Q: A tryptophan sits on a helix in the middle of this site, flanked by methionine, glutamine and lysine. The target is a zinc finger Ogr/Delta-type domain-containing protein, and the binder is a nanobody.

Target: MIKCPYCSREARLVTGNVIYPHKPALSAKYFWQCVPCDAYVGCHARNLKYGNDGTVPLGRLANRELRKAKSLAHVYFDKIWQKGHASRLMAYQWLAAKMGLSREECHIGLFDVERCHQVIRLSREFLEGVRA

Starting binder: QLQLVESGGGLVQPGGSLRLSCEASGFTSSNYFMYWYRQAPGKQRELVAFITSNGDTAYADSVKGRFTISRDNAKNTVYLQMNSLRPEDTAIYYCAKDNIGGGGRGLYWGKGTPVTVSS

Computed backbone of the complex, before any changes:
Amino acid sequence: MIKCPYCSREARLVTGNVIYPHKPALSAKYFWQCVPCDAYVGCHARNLKYGNDGTVPLGRLANRELRKAKSLAHVYFDKIWQKGHASRLMAYQWLAAKMGLSREECHIGLFDVERCHQVIRLSREFLEGVRA
Amino acid sequence: QLQLVESGGGLVQPGGSLRLSCEASGFTSSNYFMYWYRQAPGKQRELVAFITSNGDTAYADSVKGRFTISRDNAKNTVYLQMNSLRPEDTAIYYCAKDNIGGGGRGLYWGKGTPVTVSS
């Protein structure tokens, strides 16, 4: 049973056509959704060899605020390595060290809103610093 | 007054070595990261190496195995030992420090020290 982290009600299992009606490539993929909270999460790809029927959630349901924060965190952080200021690996080593996290803990896709805001601030400061 | 002063740059032949130094003054703590960046003509500044407050290091792939960053906290100095230098290492090398506790944003930058690798 998957519960919404925001309201504690049971999440519902839906397909990608409910979450992303404009993206046909996602229409057969599963999502866990909480409609009142506007929260959802995708699932790991199906792998029946390991008992994964495609309904195992990637993490906790994310509401709109968290989804926007994760997206924005990636926008700013990815510029560090996309623009060539550092390699992707070096950018993640730097971010982990700045946040006091191990490299294993440093996954933006799993961060809460506060950590996403940390990423945004640190990445913006880095990008402003290299322009000087 | 906060200052970063680089030294040790110059002209060197391919395969040669240089040791850059960056002395930081105006600090009473070593609780900050130190960085070496470089900027070749017509290119943007790129991070070459950094060293954390507790001594952990990281390097760009292009210099890994050839460059070594280190720090001496008693002297408030960071070093970049550059071995097996190549013409593509030609750049102005900048020392930088976290702006923690300084009231500013981003990084404090040194003036830069030019390194030319040429036969």

How are the mutants judged?

A: Structures and outcomes are all computed rather than measured, and reflect how a model rates each predicted interface. Each mutant is compared with the baseline, the best design so far. Numbering runs sequentially along each chain, with no antibody scheme.

Q: Binder F50, in CDR2, rests against target M90, Q93 and W94. Weaker or stronger with F50Y?

A: Predicted weaker, with no reliable pose. The added hydroxyl may sit poorly against this largely nonpolar patch.

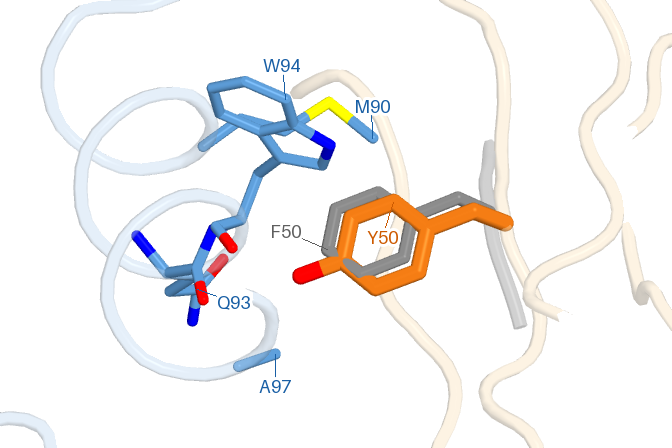
F50Y, with the old side chain gray, the new one orange, and target M90, Q93, W94 and A97 blue. Only one of the repeated predictions is pictured each time, with dashes for its possible hydrogen bonds; a bond that most other predictions lack is treated as absent in the text.

Q: Binder D98, in CDR3, forms a salt bridge with target K98. What would you anticipate from D98K?

A: A steep predicted decline, and the binder's placement becomes uncertain. The swap probably turns attraction into repulsion between two lysines.

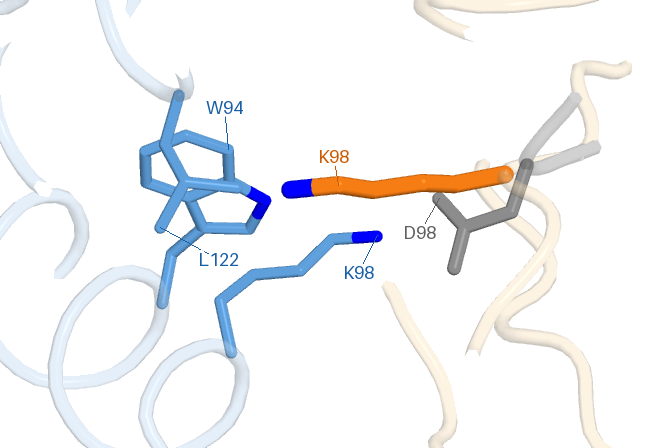
D98K overlaid on the earlier pose, with target W94, K98 and L122.

Q: Does F50L, removing the binder's ring from target M90, Q93 and W94, leave it binding better or worse than the baseline?

A: Neither; predicted binding looks about equal, so the baseline stays. The pose changes, and leucine contacts only W94. A smaller nonpolar side chain seems tolerable, though in a different arrangement.

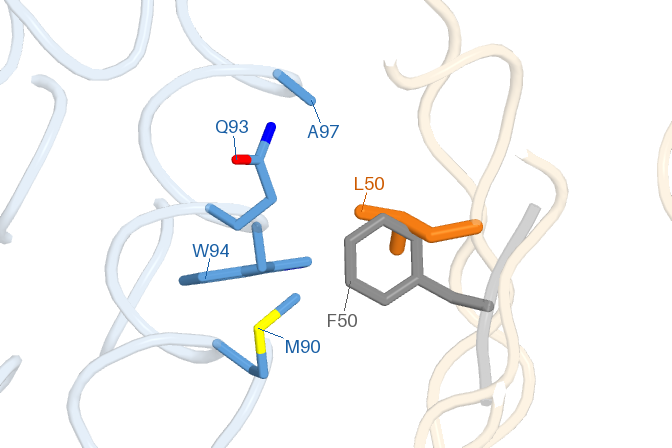
F50L beside target M90, Q93, W94 and A97.

Q: Binder Y59, in CDR2, only grazes target M90. Weaker or stronger with Y59R?

A: Much stronger in the prediction, and this becomes the baseline. Arginine merely brushes M90 and Q93, which hardly explains the gain. Elsewhere, binder I100 gains contact with target W94 and K98, including a backbone hydrogen bond to K98, while binder W109 stops resting on target G129. The benefit may be indirect.

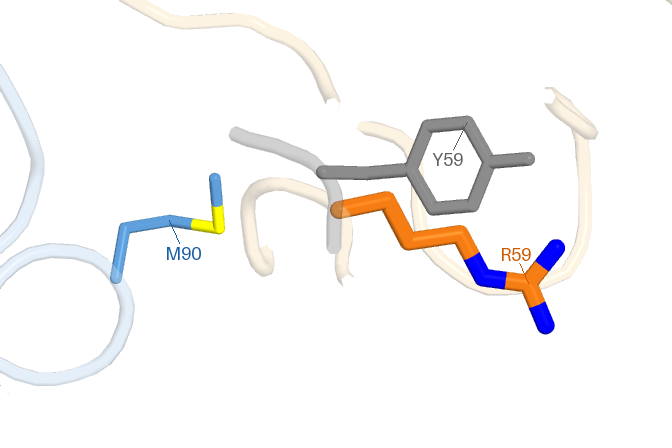
Y59R beside target M90.

Q: Binder G106, in CDR3, lightly touches target E125 and G129. What do you expect from G106D?

A: A predicted decline. Aspartate finds no stable contact, perhaps because E125 repels it. Binder R45 gains a backbone hydrogen bond to target H85, but binder Q44 loses its bonds to target K83 and H85, and binder I100 leaves W94.

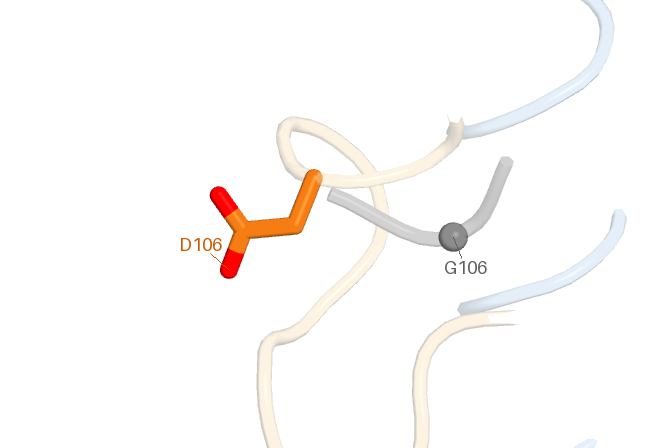
G106D, with the old binder overlaid on the new pose.

Q: Binder I100 lies against target W94, K98, L122, E125 and F126, and its backbone bonds to K98. Is binding better or worse with I100E?

A: Worse, as modelled. Glutamate holds none of those contacts, and binder G101 loses its backbone bond to E125. A negative charge probably suits neither the greasy surface nor the nearby glutamate.

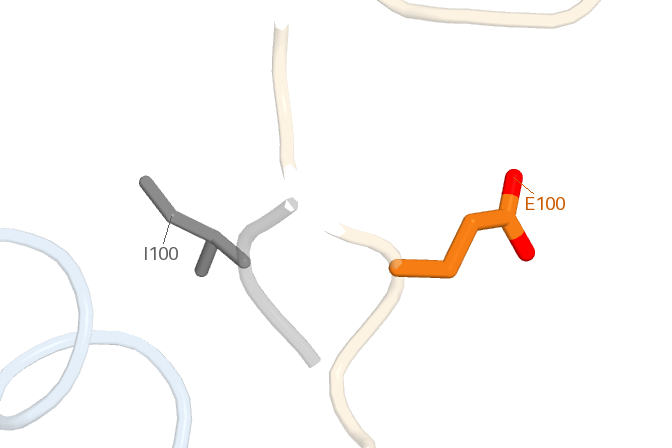
I100E, with the old binder overlaid on the new pose.

Q: Binder F33, in CDR1, covers target A97 and K98. Weaker or stronger with F33V?

A: Predicted far weaker, without a dependable pose. Valine is nonpolar but may be too short to replace the ring.

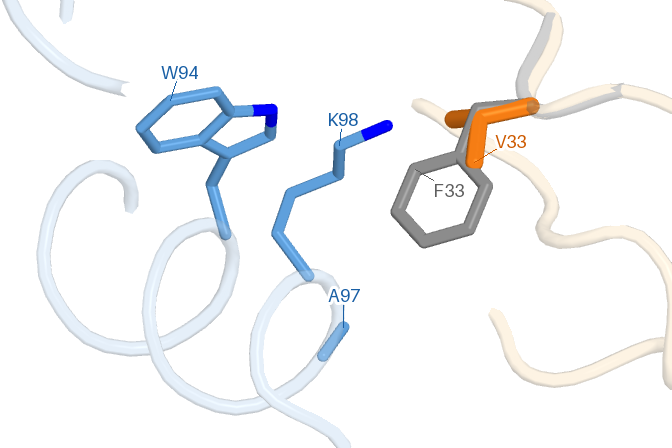
F33V overlaid on the earlier pose, with target W94, A97 and K98.

Q: What would you anticipate if F33K put a long side chain against the same A97 and K98?

A: A large predicted decline, again with uncertain placement. Lysine lacks the flat face, and its charge probably repels target K98.

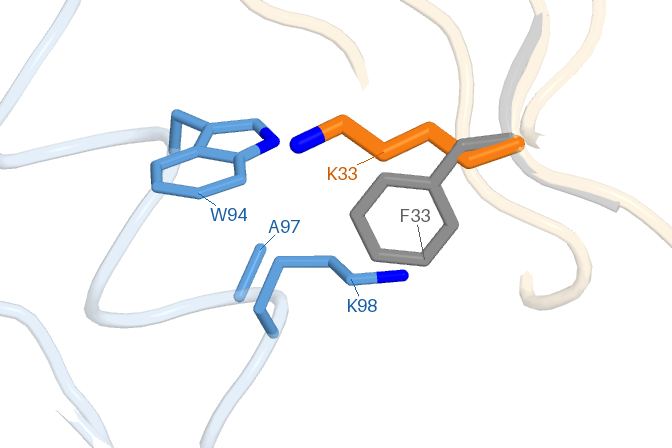
F33K overlaid on the earlier pose, with target W94, A97 and K98.

Q: Binder G103, in CDR3, just reaches target E125. Tell me whether the G103P mutant binds better or worse than the baseline.

A: Worse, by the prediction. Proline makes no lasting contact, and binder Q44 loses its hydrogen bond to target H85. Proline's rigid ring may restrict the loop's shape.

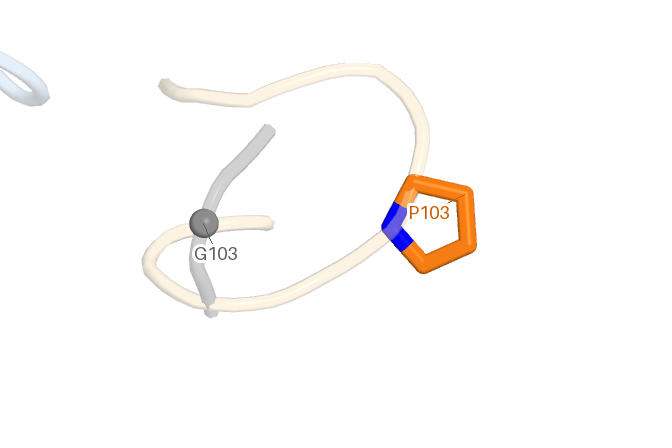
G103P, with the old binder overlaid on the new pose.

Q: Back to binder G106, which skims target E125 and G129. Weaker or stronger with G106H?

A: Predicted much weaker. Histidine settles against E125, but binder Y35 and A58 lose their packing against target W94 and Q93 respectively, and binder Q44 loses its bond to H85. Accommodating the bulky ring may disturb the wider interface.

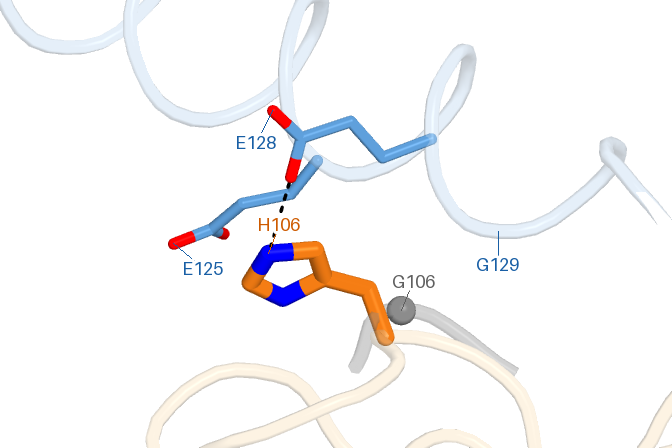
G106H beside target E125, E128 and G129.

Q: Binder G104, also in CDR3, has no consistent contact with the target. What do you expect from G104Y?

A: A sharp predicted decline. Tyrosine finds no partner either. Binder A58 gains contact with target M90, but binder I100 loses its W94 contact and K98 bond, and binder Q44 its bond to K83. The loop may need glycine's flexibility here.

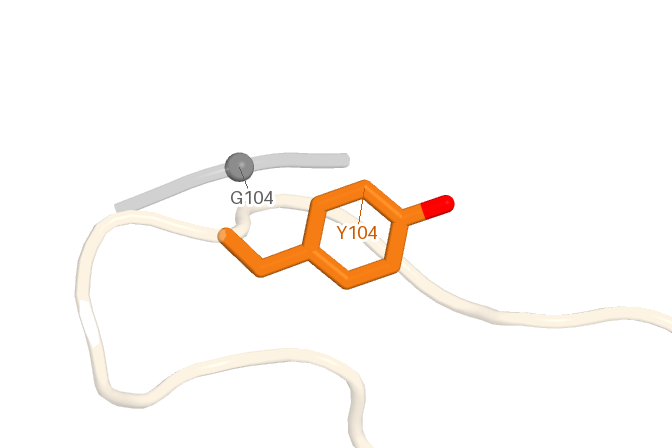
G104Y, with no target residue near enough to draw.

Q: F33D replaces the binder's ring over target A97 and K98. Does that leave it holding the target better or worse than the baseline?

A: Far worse in the model, with no trustworthy pose. Aspartate could in principle pair with K98, but all three replacements fare badly, suggesting that the broad aromatic surface is what matters.

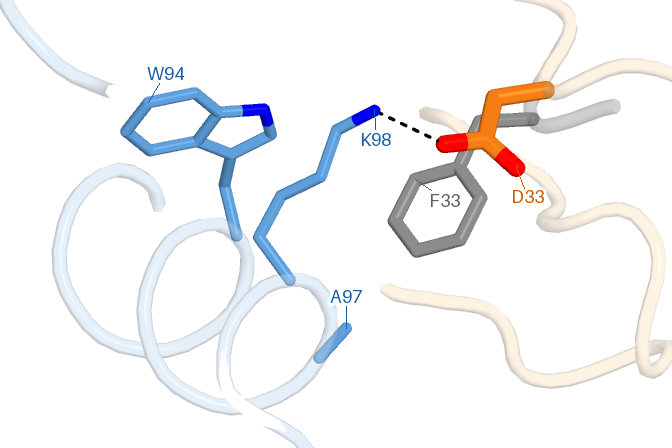
F33D beside target W94, A97 and K98.

Q: Binder Y35, in CDR1, presses against target W94 and hydrogen-bonds to it. Weaker or stronger with Y35W?

A: Predicted far weaker. The binder sits differently, and the new tryptophan meets target M90 and Q93 instead. Both the extra bulk and the missing hydroxyl could contribute.

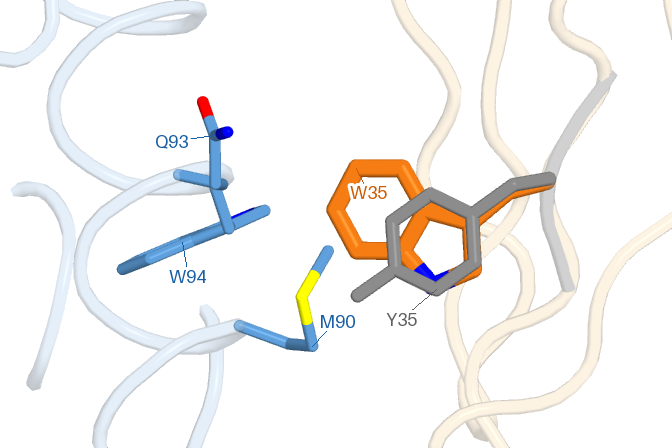
Y35W, with the old binder overlaid on the new pose beside target M90, Q93 and W94.

Q: What would you anticipate from G104P, at that binder glycine with no steady partner?

A: A large predicted decline. Proline makes no regular contact, and binder Q44 loses its bonds to target K83 and H85. Two very different replacements both hurt, which points to a need for backbone freedom.

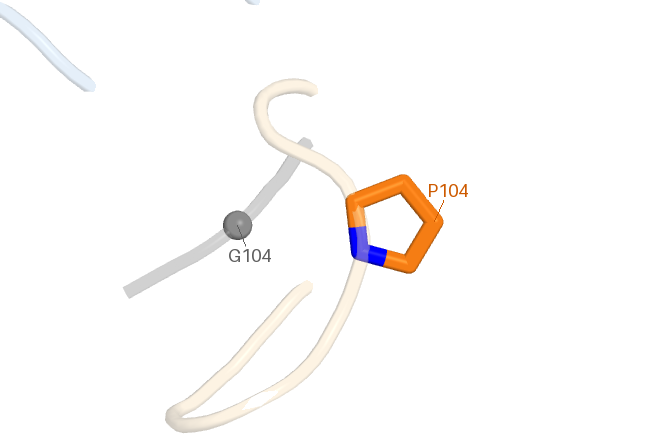
G104P, with no target residue near enough to draw.

Q: Binder G101, in CDR3, hydrogen-bonds through its backbone to target E125. Better or worse with G101N?

A: Much worse, as computed. That bond disappears, binder I100 leaves target W94 and L122, and binder Q44 loses its bond to H85. Adding a side chain probably reshapes this stretch of the loop.

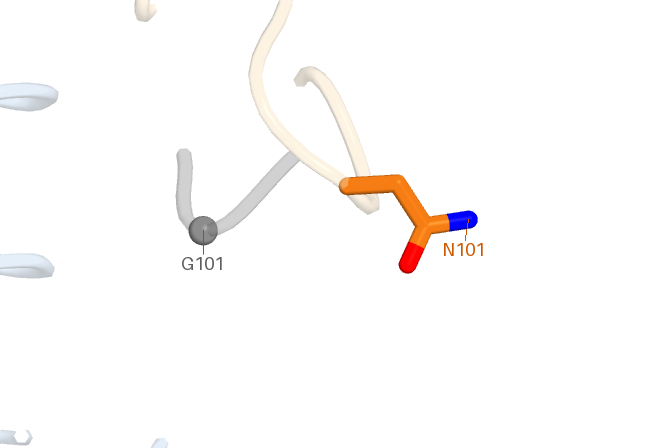
G101N, with the old binder overlaid on the new pose.

Q: Return to binder D98 and its salt bridge with target K98. Weaker or stronger with D98N?

A: Predicted far weaker, with no settled pose. Asparagine is nearly the same size but neutral, so the negative charge itself appears important.

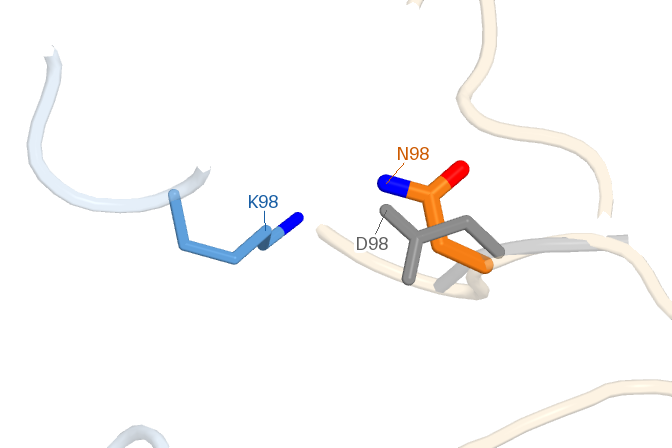
D98N overlaid on the earlier pose, with target K98.

Q: What do you expect from G106T, where the binder's glycine brushes target E125 and G129?

A: A predicted improvement, so it joins Y59R in the baseline. Threonine rests on E125 and hydrogen-bonds to the backbones of E125 and G129. Binder R45 gains a backbone bond to target H85, while binder Q44 loses its K83 and H85 bonds and binder I100 leaves W94. G106D shows those same distant changes, so the gain probably comes from threonine's own bonds, made without aspartate's charge or histidine's bulk.

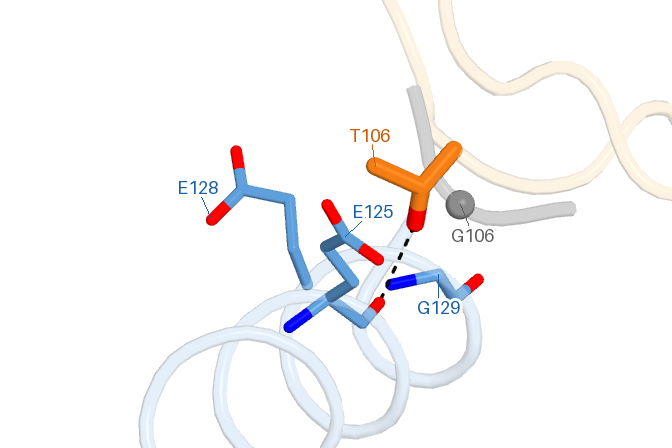
G106T beside target E125, E128 and G129.

Q: Binder R59 lightly touches target M90 and Q93. Does swapping back with R59Y leave the nanobody binding better or worse than the baseline?

A: Worse in the prediction, so arginine stays. Tyrosine brushes the same residues, and the contacts don't explain the preference.

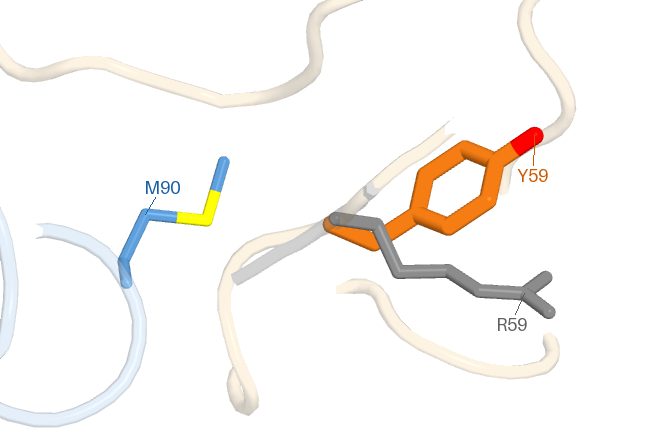
R59Y beside target M90.

Q: Which design comes out best overall?

A: The one carrying Y59R and G106T. It is predicted to bind far better than the start, with a confidently modelled interface.

Final binder: QLQLVESGGGLVQPGGSLRLSCEASGFTSSNYFMYWYRQAPGKQRELVAFITSNGDTARADSVKGRFTISRDNAKNTVYLQMNSLRPEDTAIYYCAKDNIGGGGRTLYWGKGTPVTVSS

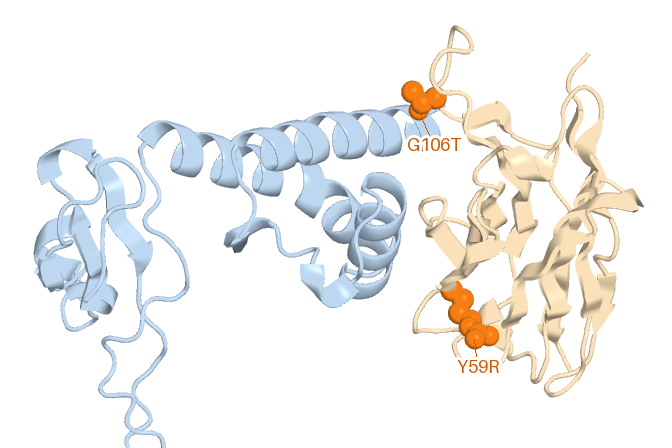
The final complex, with the target pale blue, the binder pale orange, and the Y59R and G106T side chains as orange spheres.

Q: What does this target want from a binder?

A: The predictions favor aromatic side chains along the helix bearing target W94: binder Y35 hydrogen-bonded to that tryptophan, F33 over A97 and K98, and F50 across M90, Q93, W94 and A97, though leucine at 50 does about as well. They also favor a negative charge at binder 98 facing the target's lysine, a small hydrogen-bonding threonine at 106 and, for unclear reasons, arginine at 59.

The binder's framework adds contacts that no swap tests: Y37 on target F126 and V130, R45 and L47 bonded to H85, D61 to S87, and W109 to G129.

In CDR3, the predictions favor keeping nonpolar I100 and the glycines at 101, 103 and 104, even where these scarcely meet the target. They argue against acidic side chains at binder 100 or 106, histidine at 106, tryptophan at 35, tyrosine at 50, and giving up either the ring at 33 or the negative charge at 98.